# Mutating a nanobody against a glycosyltransferase from Phocaeicola coprocola

The target, a glycosyltransferase family 2 protein or one domain of it: MKLSIIVPMCNSEKYIRTCLDSLVKQDLCIDDYEIIIINYGSSDNSEEIVKEYMKQYPQILLYSQENGGQSKARNKGISLARGQYVCLVHSPYN

The starting nanobody: QVQLQESGGGLVQAGGSLRLSCAASGSDISDYYVGWYRQAPGKQREFVAISDGRSPYYAGSVKGRFTISRDNAKNTVYLQMNSLEPEDTAVYYCNVRRPGSNYWGQGTQVTVSA

The site combined helical target residues (K51, M54, K55, L80), strand residues (I36, L61, L62, Y63) and loop residue P58. In the binder's CDR1, Y33 lay against target M54, L61 and L62 and hydrogen-bonded to the L62 backbone. Binder Y57 (CDR2) and F47 (framework) met target K55, while CDR3 and framework W104 covered target P58 and the neighboring strands.

All structures were predicted, and each effect came from comparing modelled interfaces rather than from measurement. Residues are numbered sequentially along each chain, not by an antibody scheme.

## Step 1. G100I

The backbone of binder G100, in CDR3, hydrogen-bonded to target E34. With isoleucine there, predicted binding was weaker, and the starting design remained the running best. The variant could not be placed reliably, perhaps because the loop needed a backbone shape easiest for glycine.

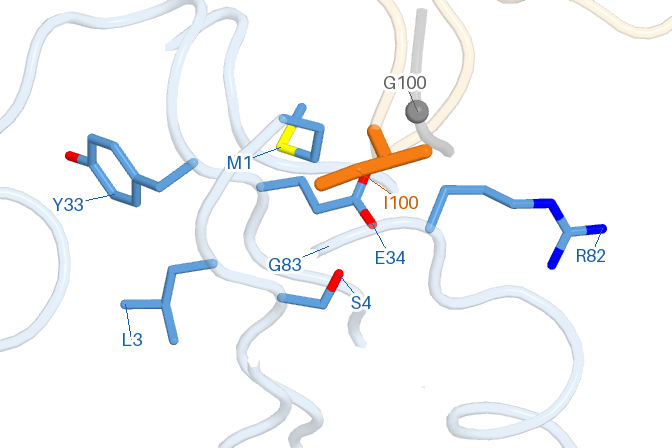
G100I overlaid on the earlier pose near target E34 and R82, with the old side chain gray, the new one orange and target residues blue. Here and below, any dashes link polar atoms that lie close in one sampled model; the text follows the consensus of the predictions, so the two can differ.

## Step 2. Y57F/G100N

Binder Y57, which rested on target K51 and K55, lost its hydroxyl, and G100 beside target E34 became asparagine. The pair was inferior by the score. No dependable pose emerged, and the loss could not be assigned to either mutation.

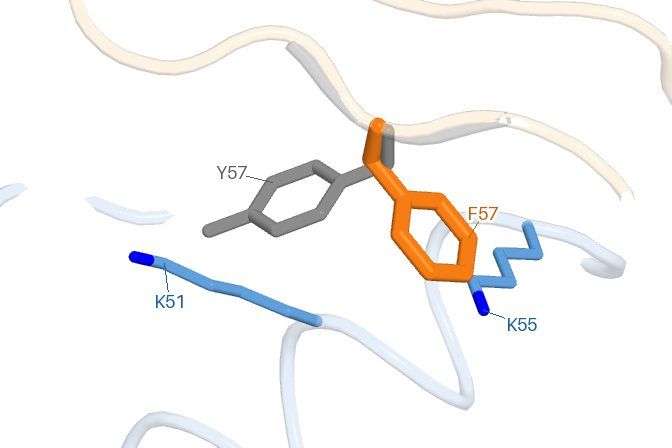
Y57F overlaid on the earlier pose, with target K51 and K55.

## Step 3. Y57W/Y58P

Both mutations lay in CDR2, where binder Y57 contacted target K51 and K55 and binder Y58 only grazed K55. The pair was predicted to boost binding and became the running best. W57 reached target M54 as well as both lysines, while the new proline made no lasting contact. A broader ring or a stiffer backbone might have helped, but the two were not separated.

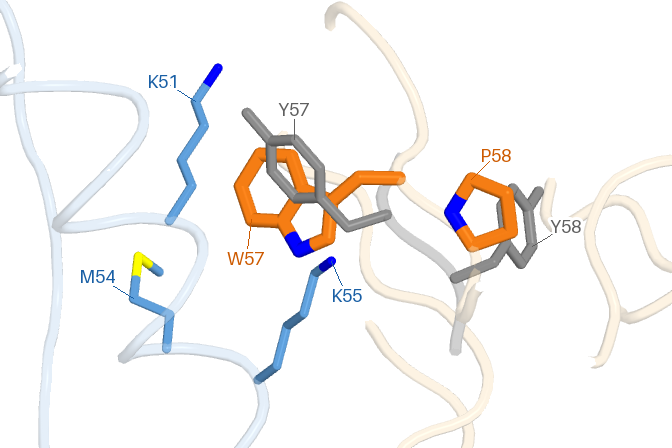
Y57W/Y58P with target K51, M54 and K55.

## Step 4. S101G

Binder S101, in CDR3, had no consistent contact with the target. Predicted affinity rose with glycine, and the mutation was carried forward. G101 made no lasting contact either, so the contacts did not explain the gain. A second consecutive glycine may have eased the turn.

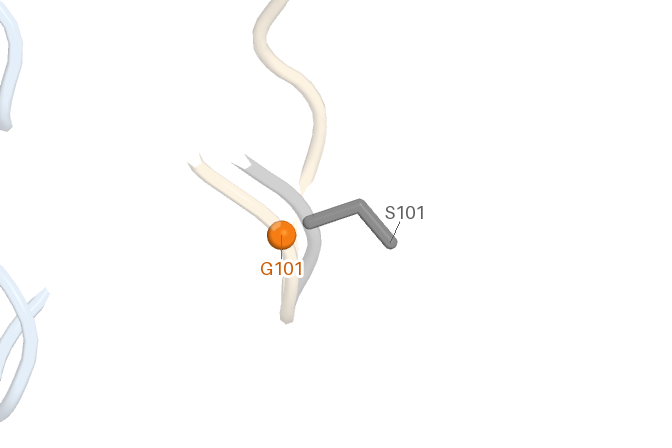
S101G, with no target residue close enough to draw.

## Step 5. W57D

Binder W57, now lying against target K51 and M54, became aspartate. Predicted binding was essentially unchanged, and the running best kept tryptophan. D57 had no stable contact, but binder R97 gained a hydrogen bond to the target I60 backbone, and binder N102 settled against target P58 and bonded to its backbone. These additions may have offset the lost ring.

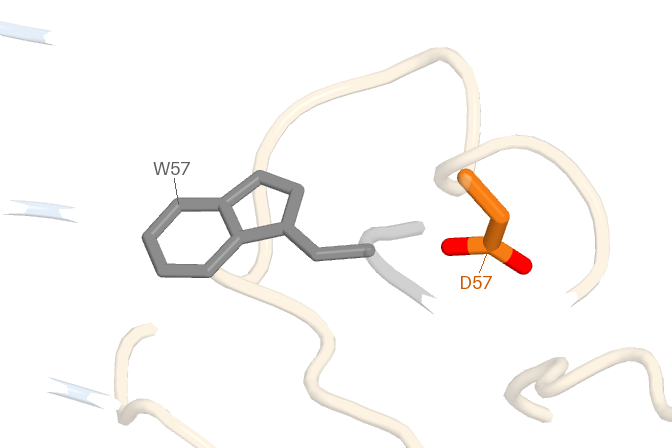
W57D with the old binder overlaid on the new pose and no target residue close enough to draw.

## Step 6. G100D/N102S

In CDR3, G100 bonded to target E34, and N102 brushed target D31 and P58. Replacing both was predicted to diminish binding sharply, and the complex had no trustworthy arrangement. Besides removing the glycine, aspartate may have brought like charges together at target E34.

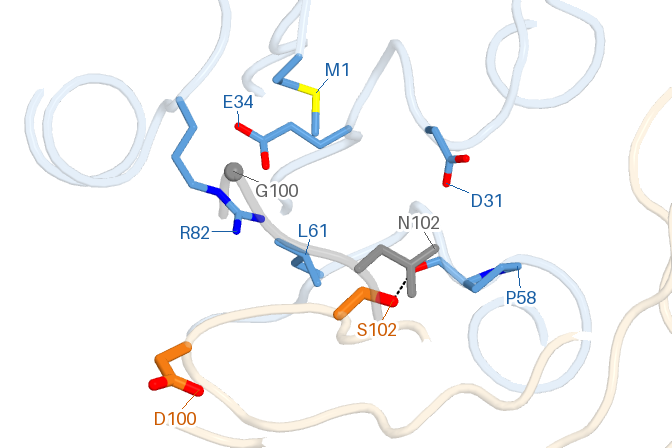
G100D/N102S near target D31, E34, P58 and R82.

## Step 7. P99M/G100Y

Binder P99 sat on a hydrophobic patch of target I36, L61, Y63 and L80, next to G100 and its bond to target E34. Enlarging both was computed to be strongly unfavorable. The binder's position became uncertain, possibly because the proline-glycine pair had shaped the loop tip.

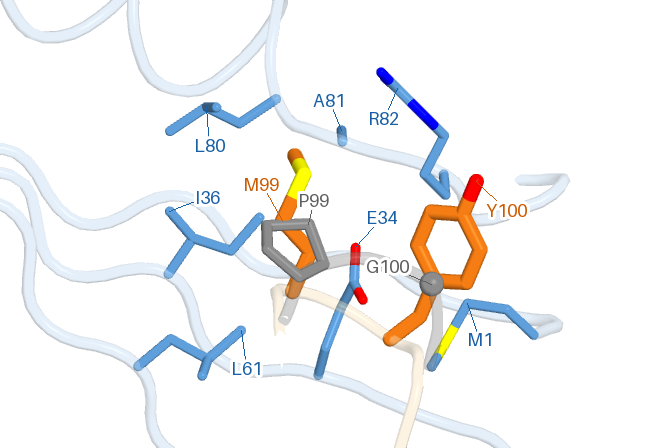
P99M/G100Y overlaid on the earlier pose, with target E34, I36, L61 and L80.

## Step 8. W57Q/R97F

Binder W57 contacted target K51 and M54, while R97, in CDR3, lay along target P58 and L61 and bonded to the P58 backbone. With both replaced, predicted affinity fell steeply. No reliable pose remained. Since W57 had been expendable in step 5, suspicion fell on phenylalanine, which cannot donate arginine's side-chain hydrogen bonds.

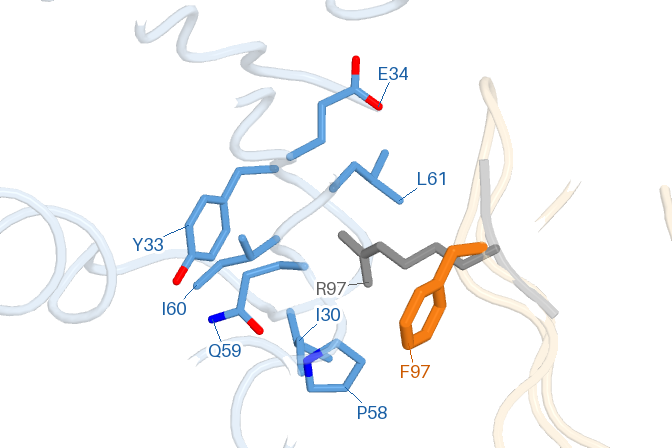
R97F overlaid on the earlier pose, with target P58, I60 and L61.

## Step 9. G100L

Leucine replaced binder G100, the backbone partner of target E34. This variant was far inferior by the score. L100 reached target L80, but the binder shifted. Its Y37 and R97 picked up contacts around target M54 and P58, while its Y33 lost the bond to target L62 and its P99 left target L61. The new hydrophobic contact apparently did not repay the disturbance.

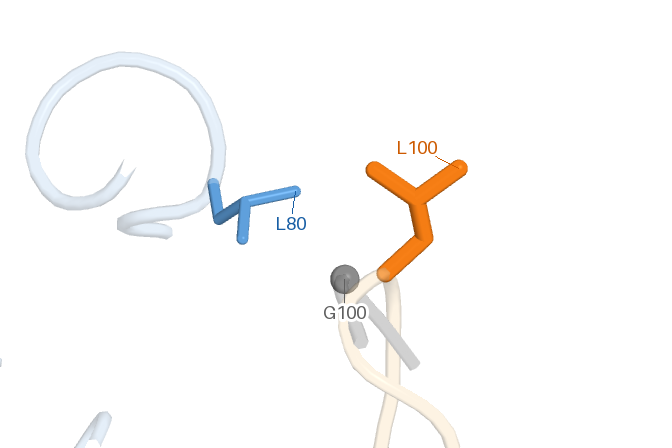
G100L with target L80, the old binder overlaid on the new pose.

## Step 10. P99I/G100S

These mutations altered binder P99, on the hydrophobic patch, and G100, beside target E34. Predicted binding was weaker. I99 kept target L61, Y63 and L80 but lost I36, and S100 only skimmed target R82. The binder moved, gaining contacts through Y37, R45 and I50 but losing its hydrogen bonds to target L62 and P58 and the W57 contact with target K51. Loop shape probably mattered as well as hydrophobicity.

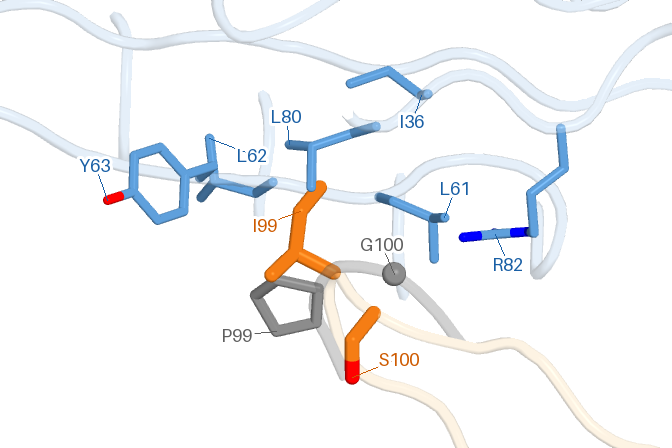
P99I/G100S with target I36, L61, Y63, L80 and R82, the old binder overlaid on the new pose.

## Step 11. R97F/P99R

Binder R97 engaged target P58 and L61, and P99 covered the adjoining patch. Mutating both was computed to be highly unfavorable, and the docking was left unresolved. The pair removed a hydrogen-bond donor and put a charge at a nonpolar surface, either of which could have been costly.

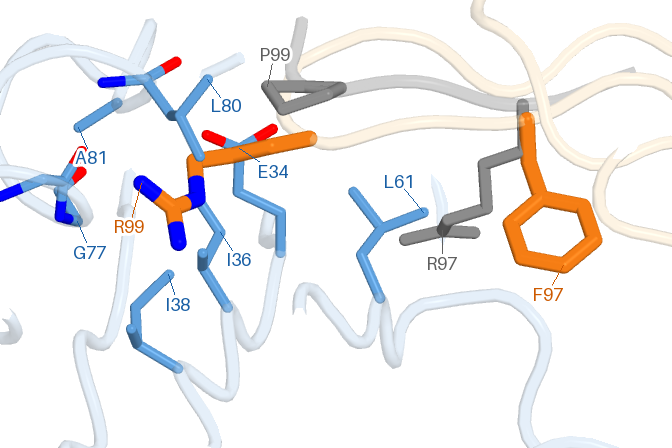
R97F/P99R overlaid on the earlier pose, with target I36, L61 and L80.

## Step 12. W57Y/R98Q

Binder W57 rested on target K51 and M54, and R98, in CDR3, lightly touched target E34, L61 and Y63. Predicted affinity fell when both were replaced. Binder Y57 hydrogen-bonded to target K51 but lost M54, and Q98 stayed peripheral. Binder R97 reached target M54 and switched its bond from target P58 to I60, N102 bonded to target P58, and binder Y33 lost its bond to target L62. These exchanges offered no clear cause.

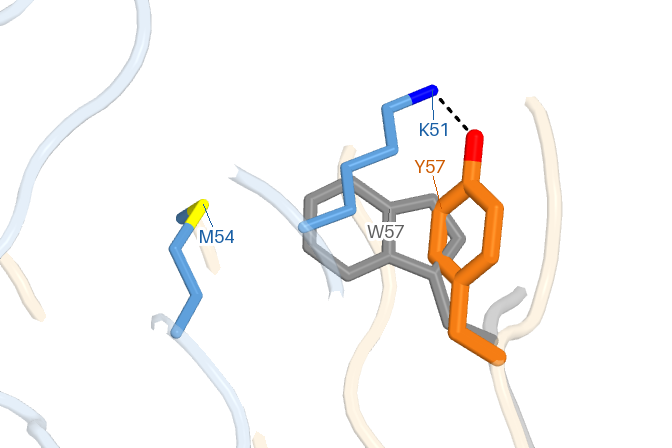
W57Y with target K51 and M54.

## Step 13. W57Y/N102S

Tyrosine again replaced binder W57 at target K51 and M54, while serine replaced N102, which grazed target D31 and P58. The pair was predicted to diminish binding. Binder Y57 again bonded to target K51, S102 brushed target P58, and R97 moved its bond from target P58 to I60. Both losses implicated tyrosine, though it was never tested alone.

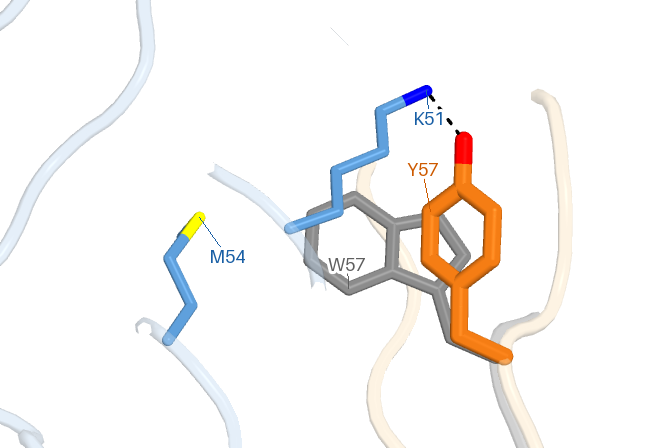
W57Y beside target K51 and M54.

## Step 14. R97S/N102Y

Binder R97, bonded to the target P58 backbone, was shortened, and N102, near target D31 and P58, was enlarged. Predicted binding was much weaker. S97 scarcely reached target P58 and L61, and Y102 lay against target Q59. Serine was probably too short to replace arginine's packing and hydrogen bond.

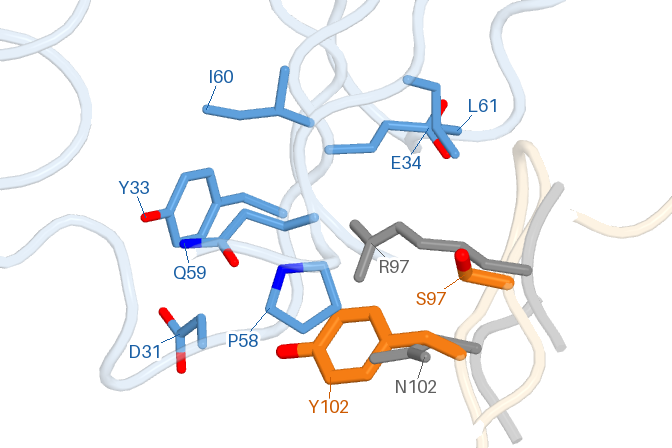
R97S/N102Y with target P58, Q59, I60 and L61.

## Step 15. R97D

This mutation reversed the charge of binder R97, which contacted target P58 and L61. Predicted affinity dropped sharply, and no credible pose was found. Here the loss belonged to position 97 alone, plausibly because a short carboxylate can neither span the gap nor donate to a backbone carbonyl.

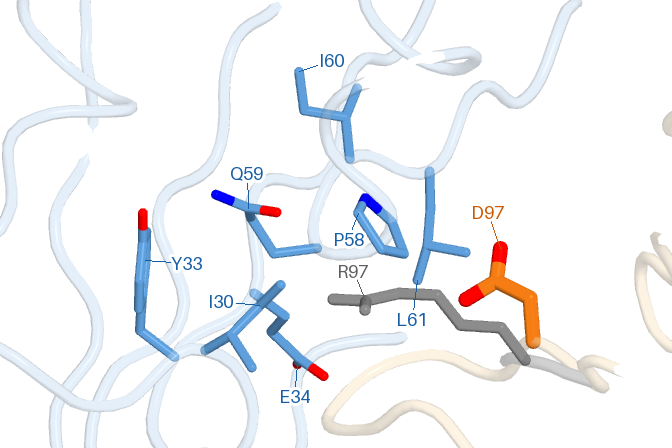
R97D overlaid on the earlier pose, with target E34, P58, I60 and L61.

## Step 16. R97T/P99L

Threonine replaced binder R97 at target P58 and L61, and leucine replaced P99 on the hydrophobic patch. The result was far inferior by the score, with no well-defined placement. Losing arginine could have sufficed, so leucine's own effect remained unknown.

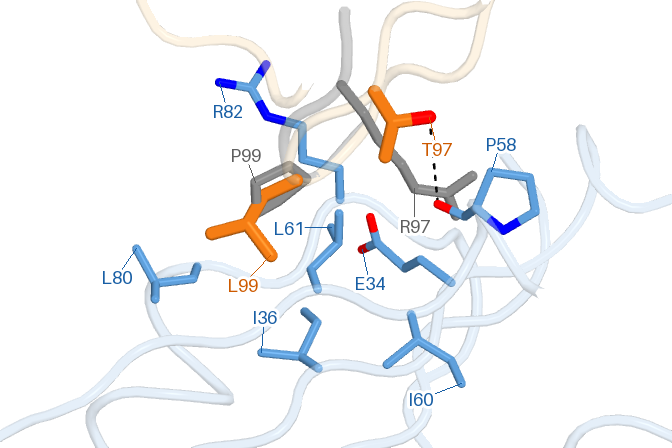
R97T/P99L with target I36, P58, L61 and L80.

## Step 17. W57G

Binder W57 gave up the entire side chain that contacted target K51 and M54. The change was computed to be roughly neutral and was not retained. G57 made no lasting contact, while binder R97 and N102 gained the same contacts with target I60 and P58 as in step 5. That rearrangement therefore seemed to follow from removing the ring, not from adding a charge.

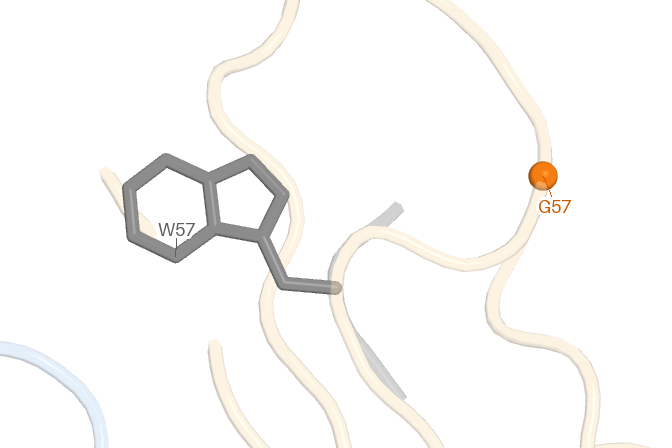
W57G with the old binder overlaid on the new pose and no target residue near enough to draw.

## Step 18. R97I/G100W

Binder R97 and G100, which hydrogen-bonded to target P58 and E34 respectively, both became hydrophobic. The pair was computed to be very unfavorable, and the binder could not be positioned with confidence. Each position had already resisted a single mutation, so both may have contributed.

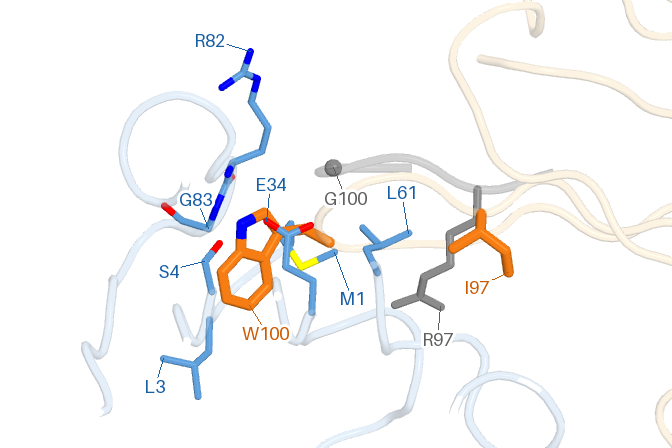
R97I/G100W overlaid on the earlier pose, with target E34, L61 and R82.

## Step 19. W57D/R98K

Aspartate replaced binder W57 at target K51 and M54, and lysine replaced R98, which skimmed target E34, L61 and Y63. Predicted binding was stronger, and the pair became the running best. D57 had no stable contact and K98 only grazed target L61. Elsewhere, binder D52 formed a salt bridge with target K51, Y37 bonded to the target M54 backbone, and R97 lay against M54, while the bonds to target L62 and E34 disappeared. Since W57D alone had been neutral, lysine appeared to make the difference in this background, probably by letting the binder reseat.

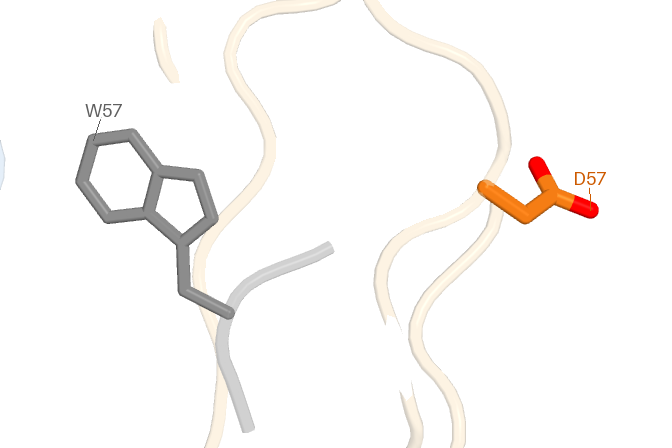
W57D with the old binder overlaid on the new pose and no target residue within drawing range.

## What the target favored

The best design overall carried Y57D/Y58P/R98K/S101G relative to the start: QVQLQESGGGLVQAGGSLRLSCAASGSDISDYYVGWYRQAPGKQREFVAISDGRSPDPAGSVKGRFTISRDNAKNTVYLQMNSLEPEDTAVYYCNVRKPGGNYWGQGTQVTVSA

Its predicted binding was much stronger than the starting design's, although the modelled interface was only moderately confident.

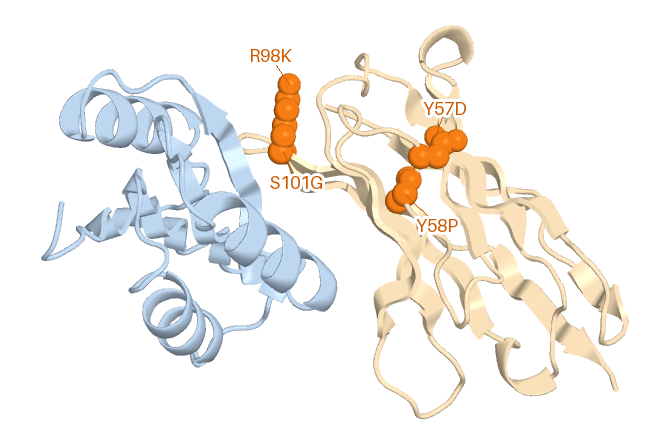
The final complex, with the target pale blue, the binder pale orange and side chains differing from the start as orange spheres.

The predictions favored a CDR3 anchored by R97 and P99. Binder position 97 called for a long hydrogen-bond donor, which in the final model lay across target M54, P58 and L61 and bonded to the M54 and I60 backbones. Compact, nonpolar P99 covered target I36, L61, L62, Y63 and L80, though it was never mutated alone. Glycine was preferred at binder position 100, even though its bond to target E34 proved dispensable, and also at 101.

Around this core, the target helix was met by aromatic or nonpolar binder residues (Y33, F47, I50), by hydrogen bonds from Y37, and by acidic D52 opposite target K51. Binder N102 and W104 engaged target P58. These supporting roles were read from the model rather than tested singly.

Binder position 57 needed no large ring once P58 and G101 were present in the binder, and lysine at 98 was favored alongside D57. The predictions argued against replacing R97, adding a side chain at 100, or pursuing new contacts at the expense of the CDR3 tip's shape.